# Nanobody variants against the CRP-like protein Clp

Target, the CRP-like protein Clp from Xanthomonadaceae: MRNADNVNTSHTGGSKDSGSQPVDHRHQGNRILEAKQSGVIPDELLAQLAARGQTRAYAKNEQLIAEGEVSDTLFVLVAGQCKVFTQDERGRELVYNVLKPGELFGELLLDGGVRSASVRATTQVECILIDQALARSMIQSFPAFAELLIFKLIERVRHSTQLIRGLALTDVFARTVALLEREAVVEEGTRVIPAALTQQEIANRVGATREMINHVVGNLVADGFLVRDGRRRFSITRPLPRLG

Starting nanobody, numbered sequentially along the chain: EVQLVESGGGVVQPGGSLRLSCAASGFTFRFFAMYWYRQAAGIERELIASISNSGDTDYVDSVKGRFTISRDNSENTMYLQMNSLRAEDTGLYYCAKEKLPLAPPGKVWMSDIGVWGQGTLVTVSS

Folding the sequences together gives this model.
């Protein structure tokens, strides 16, 4: 498991049900699905990792992962707490998440990339270290481990997709407001949006979907920044807002 | 400037109810997911309830069925109705604004939070 900037422990994705067996598969299946959804390793996998991996203790305030380092180790937090963070341009720490026992982190080792955030112990901590050879072995021997990794990657992709969508709306909002203010004409003391500037035309000129323009215009109307001039055009009632 | 101002905290007996409010200003409220976090003494803040820009909600298990998050986009205000309060609900309750618009409900990283309120204290004691 990679550091928290690559894993959102609050997001999970999993839908696979266990098959039927003389042993109550609902107990095992439910725990595996619940762990995949929460990002916590099932007890069965944790026992296999503990038996095969290297255990290391870290003191409070000791750094486990440094942002920018090249490394290939995954970690499983067994005891204690860690924080995942980066530093802004002023040197202030931005905490992405807090890791708790049972969580896998550092999963980006599989692609050989650099660490995108730092991890520091906030208490005394014990971890199982999983190098590439152990990770590969666990994938081959325990399909549930491979599934856990896959679900964590899916969660990361979904989170990144939502971030991209949010960034796109932020940009579209700013461009739409600028376009509306630029194209408004003053008619008898009122700023009026030309009828030719339809929602579709705004979308075309801003480079956005009709759906995103509909969200922006709808918000401006709902908050009273745009008011219908009868049935024809919108008027701008006050300086258009920033999304924020 | 973006501001979040919580109110409605206080002292209540177990089993009682409180309603928290979060007044928001300085941003286009209806586009952003909003959150309630709770901080008990000596531990990190925990997410307890979320509401998306479209009104979809999610809750941590410990408050499901007892707490209700809601929003009024015309008043730029988010609410938390807390019923059947327990001693473990004691803590400082924070209103939080998502950094980027259109976030879905559910778990969120602290780094996804753009702005925090100052918090309102809820004490559940007999």
């Amino acid at each position: 498991m990679r550091n928290a900037d690559n894993v959102n422990t609050s997001h999970t994705g999993g839908s696979k049900d266990s098959g039927s067996q003389p042993v109550d598969h609902r107990h095992q299946g439910n725990r595996i699905l619940e762990a995949k959804q929460s990002g916590v390793i099932p007890d069965e996998l944790l026992a296999q990792l503990a038996a095969r991996g290297q255990t290391r203790a870290y003191a409070k305030n000791e750094q486990l992962i440094a942002e920018g380092e090249v490394s290939d180790t995954l970690f499983v937090l067994v005891a204690g707490q860690c924080k995942v963070f980066t530093q802004d341009e002023r040197g202030r720490e931005l905490v992405y998440n807090v890791l708790k026992p049972g969580e896998l982190f550092g999963e980006l080792l599989l692609d050989g990339g650099v660490r995108s955030a730092s991890v520091r112990a906030t208490t005394q901590v014990e971890c199982i270290l999983i190098d590439q050879a152990l990770a590969r072995s666990m994938i081959q021997s325990f399909p549930a481990f491979a599934e856990l990794l896959i679900f964590k990657l899916i969660e990361r992709v979904r989170h990144s997709t939502q971030l991209i969508r949010g960034l796109a709306l932020t940009d579209v909002f700013a461009r739409t407001v600028a376009l509306l203010e630029r194209e408004a004409v003053v008619e008898e003391g009122t700023r009026v949006i030309p009828a030719a500037l339809t929602q579709q035309e705004i979308a075309n000129r801003v480079g956005a979907t009709r759906e995103m323009i509909n969200h922006v215009v709808g918000n401006l109307v709902a908050d009273g920044f745009l008011v219908r001039d009868g049935r024809r055009r919108f008027s701008i009632t006050r300086p258009l807002p920033r999304l924020g | 400037e973006v501001q979040l101002v919580e109110s409605g905290g206080g002292v209540v007996q177990p089993g009682g109810s409180l309603r928290l409010s979060c007044a928001a200003s300085g941003f286009t409220f209806r586009f952003f997911a909003m959150y309630w976090y709770r901080q008990a003494a000596g531990i990190e803040r925990e997410l307890i309830a979320s509401i998306s820009n479209s009104g979809d909600t999610d809750y941590v298990d410990s408050v499901k069925g007892r707490f209700t998050i809601s929003r009024d986009n015309s008043e730029n205000t988010m609410y938390l109705q807390m019923n059947s309060l327990r001693a473990e609900d004691t803590g400082l309750y924070y209103c939080a604004k998502e950094k980027l618009p259109l976030a879905p409900p559910g778990k969120v990283w602290m780094s996804d939070i753009g702005v925090w309120g100052q918090g309102t204290l809820v004490t559940v004691s007999s």

All structures and effects on binding described here are computational predictions, not measurements.

## Lys97→Leu and Trp109→Asn

The predicted affinity of the Lys97→Leu, Trp109→Asn mutant comes out far behind that of the starting design. In the original CDR3, Lys97 hydrogen-bonds to the backbone of target Gly244, and Trp109 rests against target Asn6, Val7 and Tyr96. Leucine cannot make that side-chain bond, and asparagine offers much less surface. The mutant cannot be reliably positioned, and neither replacement can be blamed alone.

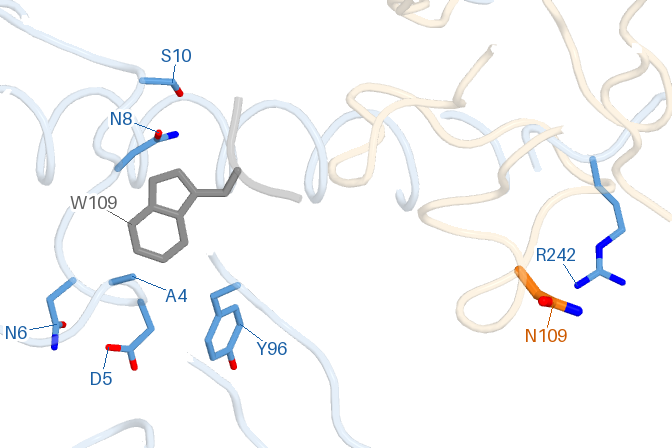
Trp109→Asn overlaid on the earlier pose, with the old side chain gray, the new one orange and target residues, including Asn6 and Tyr96, blue. The close-ups each come from a single predicted structure, whose polar contacts are dashed; the description keeps to bonds found in a majority of the models.

## Phe31→Leu

The model estimates that Phe31→Leu greatly diminishes binding. Phe31, in CDR1, sits among target Leu169, Phe173, His215, Asn219 and Leu243. Leucine may fill this largely hydrophobic patch less well in this sequence background, but there is no dependable pose to confirm it.

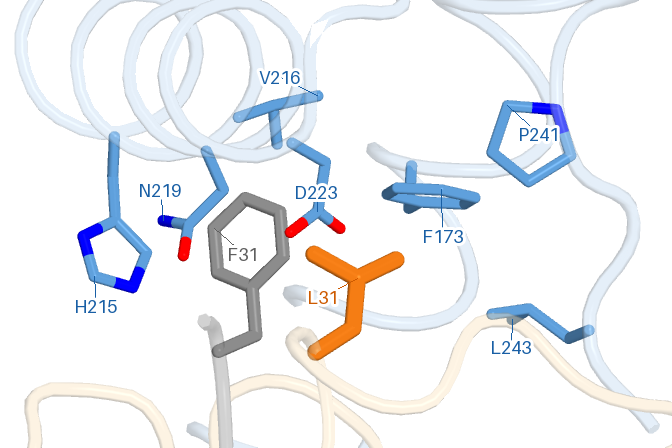
Phe31→Leu beside target Phe173, His215, Asn219 and Leu243.

## Leu102→Gln and Lys107→Leu

With Leu102→Gln and Lys107→Leu, affinity is expected to sink far below that of the starting design. Beforehand, these CDR3 residues touch target Leu169 and Thr9, respectively; afterwards, no convincing complex emerges. Making a hydrophobic contact polar could be costly, as could removing the lysine's charge.

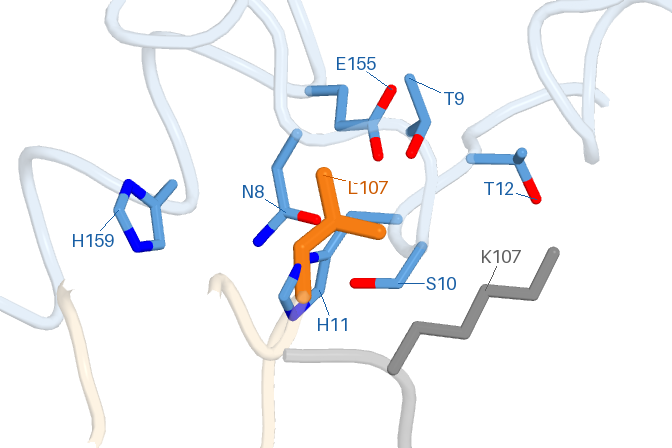
Lys107→Leu overlaid on the earlier pose, near target Thr9, Glu155 and His159.

## Trp109→Leu

Carrying Trp109→Leu, the binder is severely impaired in predicted binding, so the starting design remains the current lead. The tryptophan covers target Asn6, Val7 and Tyr96, whereas the leucine mutant has no trustworthy placement. Hydrophobicity alone seems insufficient here, and the broad, flat indole ring may be what matters.

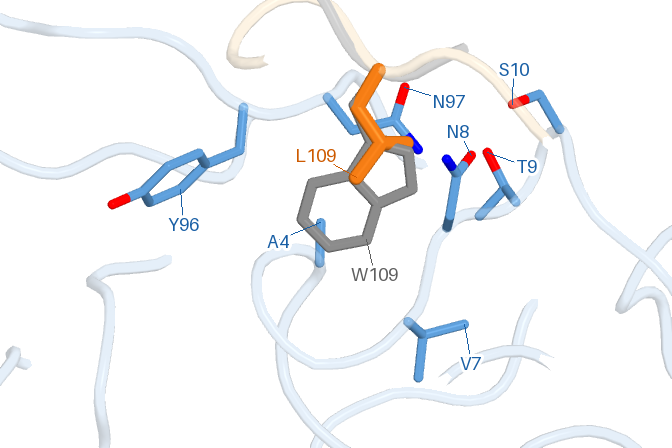
Trp109→Leu overlaid on the earlier pose, near target Val7, Tyr96 and Asn97.

## Phe31→Tyr

The computed affinity of the Phe31→Tyr mutant comes out ahead, making it the current lead. Tyrosine keeps all of phenylalanine's contacts and adds a hydrogen bond to target Asn219, while binder Phe32 gains contact with target Gly244. The hydroxyl plausibly suits a patch where a polar amide lies among hydrophobic side chains.

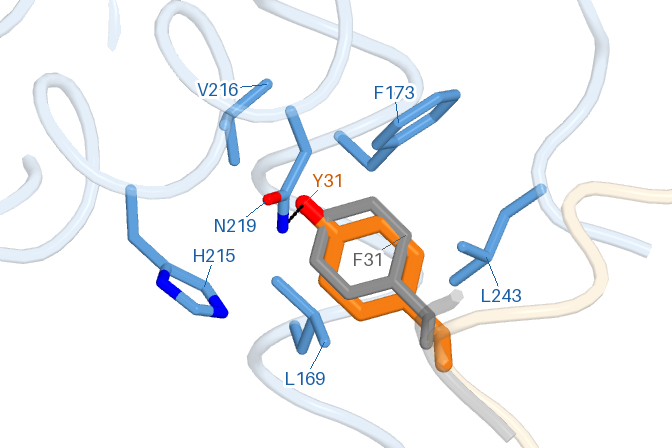
Phe31→Tyr among target Leu169, Phe173, His215, Asn219 and Leu243.

## Glu98→Asp

The model estimates that Glu98→Asp boosts binding, and it joins Tyr31 in the current lead. Neither acid at this CDR3 position makes a lasting contact with the target, so contacts do not explain the gain. A shorter side chain with the same charge might influence how the loop sits.

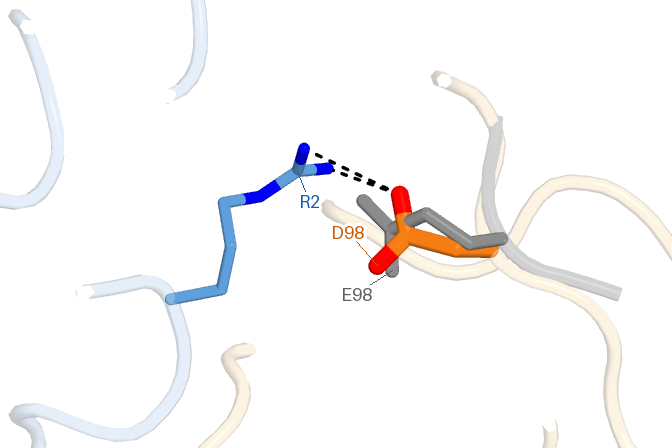
Glu98→Asp with target Arg2.

## Thr28→Ala

Predicted affinity with Thr28→Ala falls below that of the current lead. Alanine preserves this CDR1 position's packing and backbone hydrogen bond with target Leu243, but loses the bond to the backbone of target Arg242. The threonine hydroxyl probably helps hold the target's C-terminal tail.

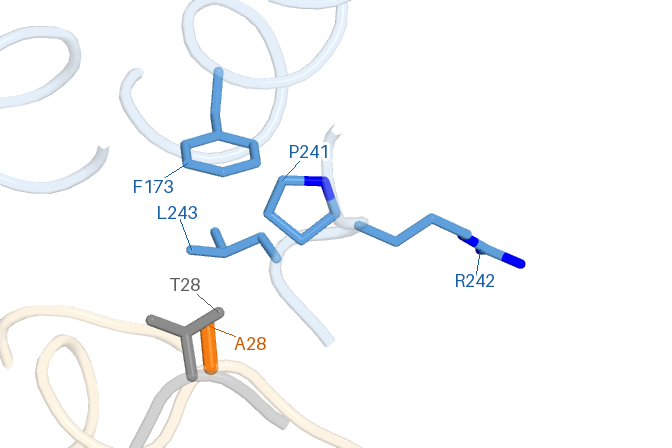
Thr28→Ala beside target Arg242 and Leu243.

## Arg30→His and Asp112→Asn

With Arg30→His and Asp112→Asn, modelled binding is strongly impaired relative to the current lead. In CDR1, Arg30 forms a salt bridge with target Asp223 and a hydrogen bond with target Asn219. Histidine still touches Asn219 but loses that bond, and offers Asp223 only a hydrogen bond.

In CDR3, Asp112 hydrogen-bonds to target His159, which asparagine only grazes; binder Trp109 also loses contact with His159. Both charges may matter, but this mutant cannot separate them.

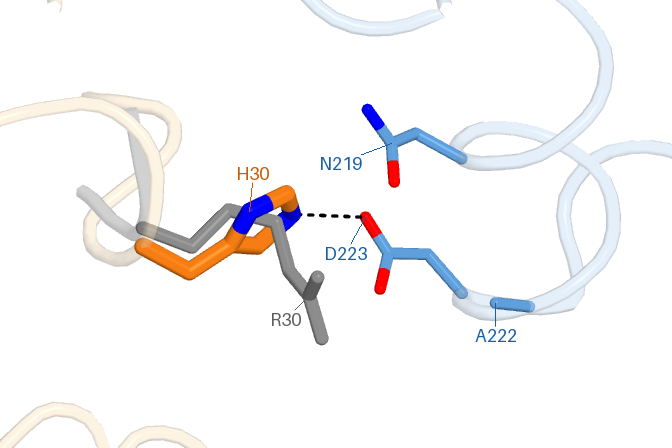
Arg30→His beside target Asn219, Ala222 and Asp223.

## Ser111→Ile

Set against the current lead, the Ser111→Ile mutant comes out behind in predicted affinity. Ser111, in CDR3, pairs backbone to backbone with Val95 and Tyr96 on a target strand. Isoleucine loses these bonds and scarcely reaches Tyr96.

The binder shifts: its Pro104 and Met110 meet target His159, while its framework residues Glu44 and Glu46 lose their respective contacts with target Val98 and Lys100. A bulky, branched side chain may obstruct the close approach that strand pairing needs.

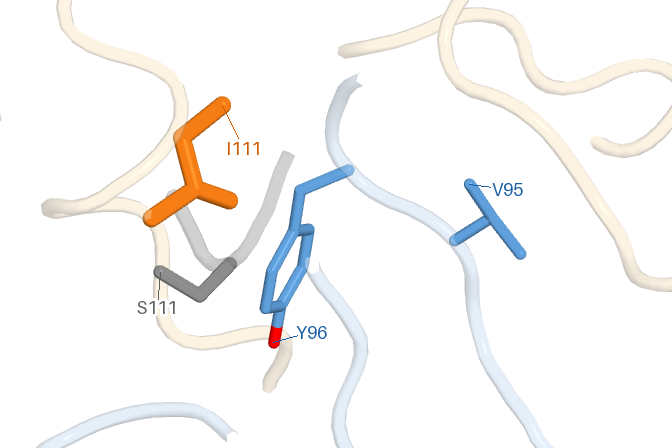
Ser111→Ile beside target Val95 and Tyr96.

## Gly106→Val and Trp109→Gly

The model estimates that Gly106→Val with Trp109→Gly sharply weakens binding, leaving no credible pose. In the current lead's CDR3, Gly106 has no persistent target contact, while Trp109 lies against target Tyr96 and His159. Removing the ring could account for the loss, although valine might also restrict the loop.

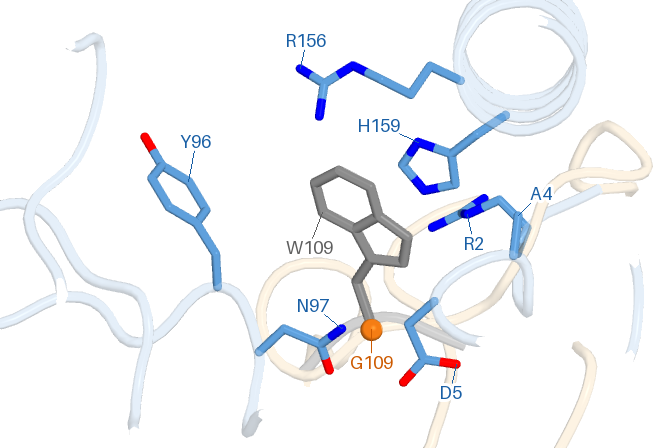
Trp109→Gly overlaid on the earlier pose, near target Tyr96, Asn97 and His159.

## Trp109→Thr

The Trp109→Thr mutant's affinity is expected to drop far below that of the current lead. Its placement is uncertain, but threonine is probably too short to span target Tyr96 and His159 as tryptophan does.

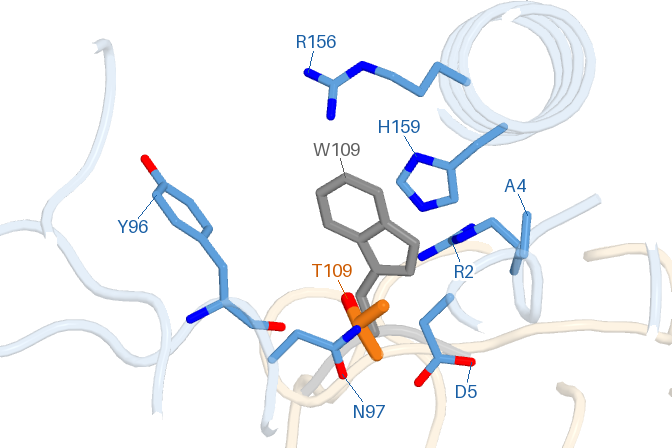
Trp109→Thr overlaid on the earlier pose, near target Tyr96, Arg156 and His159.

## Tyr31→Leu and Asp98→Ala

Carrying Tyr31→Leu and Asp98→Ala, the binder improves in predicted binding and becomes the current lead. Leu31 retains contact with target Phe173, Asn219 and Leu243, but gives up Leu169 and the hydrogen bond to Asn219. Ala98, like aspartate, has no stable target contact. Binder Phe27, Arg30 and Leu102 newly touch target Gly244, Ala222 and His215, respectively, while binder Arg30 and Phe32 lose packing against target Asp223 and Gly244.

This sequence differs from the poorly rated Phe31→Leu mutant only by alanine in place of glutamate at position 98. How leucine fares therefore appears to depend on that residue, perhaps through loop conformation.

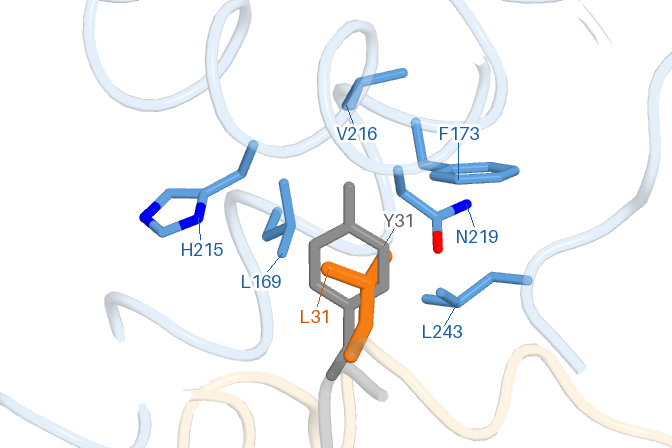
Tyr31→Leu among target Leu169, Phe173, Asn219 and Leu243.

## Phe32→Asp

In computed affinity, the Phe32→Asp mutant trails far behind the current lead. Phe32, in CDR1, leans on target Leu243, and with aspartate the model finds no reliable arrangement. A small, charged side chain is probably a poor partner for that leucine.

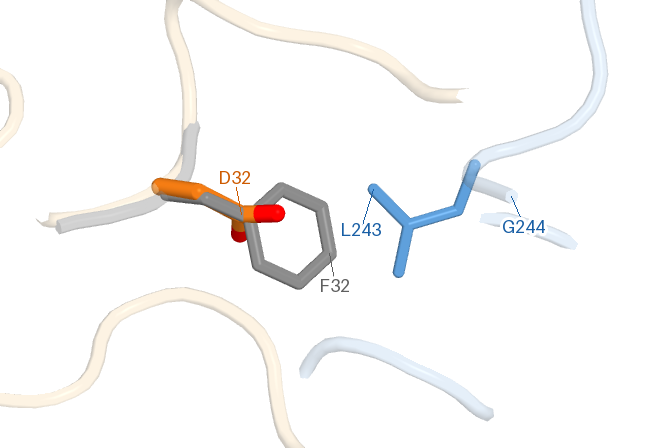
Phe32→Asp overlaid on the earlier pose, near target Leu243 and Gly244.

## Trp109→Thr in the Leu31, Ala98 background

The model estimates that Trp109→Thr greatly reduces binding in this background too. Tryptophan now touches target Tyr96, Asn97 and His159, and the mutant again lacks a well-defined pose. The replacements at binder positions 31 and 98 apparently cannot compensate for the missing ring.

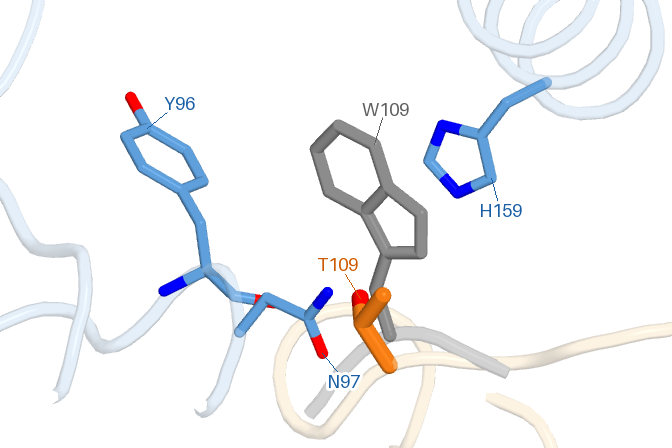
Trp109→Thr overlaid on the earlier pose, near target Tyr96, Asn97 and His159.

## Tyr59→Asp and Val108→Leu

With Tyr59→Asp and Val108→Leu, affinity is predicted to sink below that of the current lead. Position 59, in CDR2, makes no sustained target contact either way. Position 108, in CDR3, trades a glancing contact with target Asn97 for one with His159.

Nearby, binder Lys107 loses its salt bridge to target Glu155, and binder Trp109 and Met110 lose target His159 and Asn97, respectively. Leucine may disturb this stretch, but an indirect effect of Asp59 remains possible.

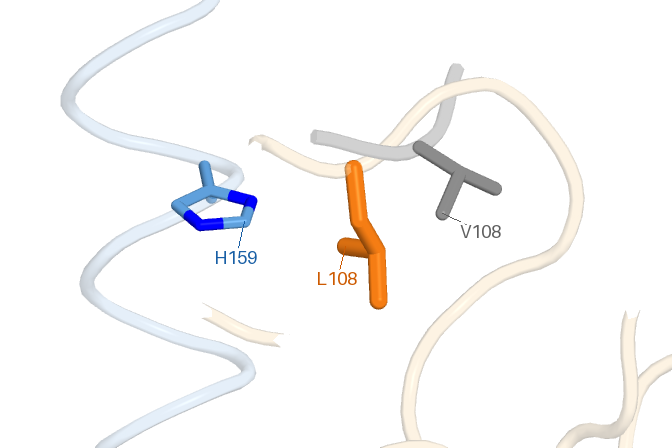
Val108→Leu beside target His159.

## Phe32→Leu and Leu102→Val

Bearing Phe32→Leu and Leu102→Val, the binder is heavily impaired in modelled binding and cannot be placed with confidence. In the current lead, Phe32 meets target Leu243, and Leu102 meets target Arg165, Leu169 and His215. Both replacements are hydrophobic but smaller, suggesting that reach matters at one or both positions.

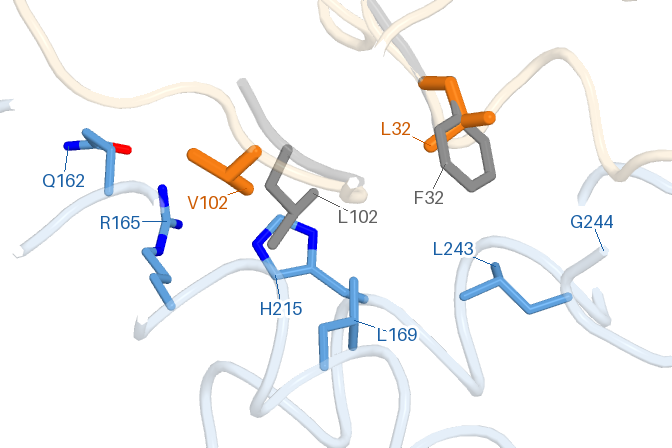
Phe32→Leu and Leu102→Val overlaid on the earlier pose, near target Arg165, Leu169, His215 and Leu243.

## The final design and what the predictions favor

The best design carries Phe31→Leu and Glu98→Ala relative to the start. It is predicted to bind far better, with moderate confidence in the modelled interface.

Final sequence: EVQLVESGGGVVQPGGSLRLSCAASGFTFRLFAMYWYRQAAGIERELIASISNSGDTDYVDSVKGRFTISRDNSENTMYLQMNSLRAEDTGLYYCAKAKLPLAPPGKVWMSDIGVWGQGTLVTVSS

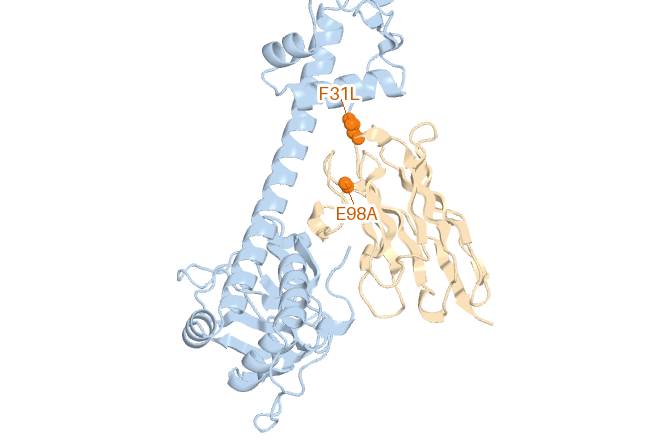
The whole final complex, with the target pale blue, the binder pale orange and side chains that differ from the start as orange spheres.

In CDR1, the predictions favor a hydroxyl at Thr28 and a hydrophobic ring at Phe32, both against the target's C-terminal tail. Position 31 faces target Phe173, Asn219 and Leu243. Tyrosine does well there, while leucine is favored alongside Ala98 but not Glu98. At binder position 98, side chains shorter than glutamate fare better despite making no steady contact.

In CDR3, the predictions favor the large ring of Trp109 against target Tyr96 and His159, and a small Ser111 that permits backbone pairing with the target strand. On weaker evidence from paired replacements, they also favor keeping positive Arg30 at target Asp223, negative Asp112 at target His159 and hydrophobic Leu102 at target Leu169.

They argue against shrinking binder Trp109, putting an acid at position 32, adding branched bulk at position 111 or removing the hydroxyl at position 28.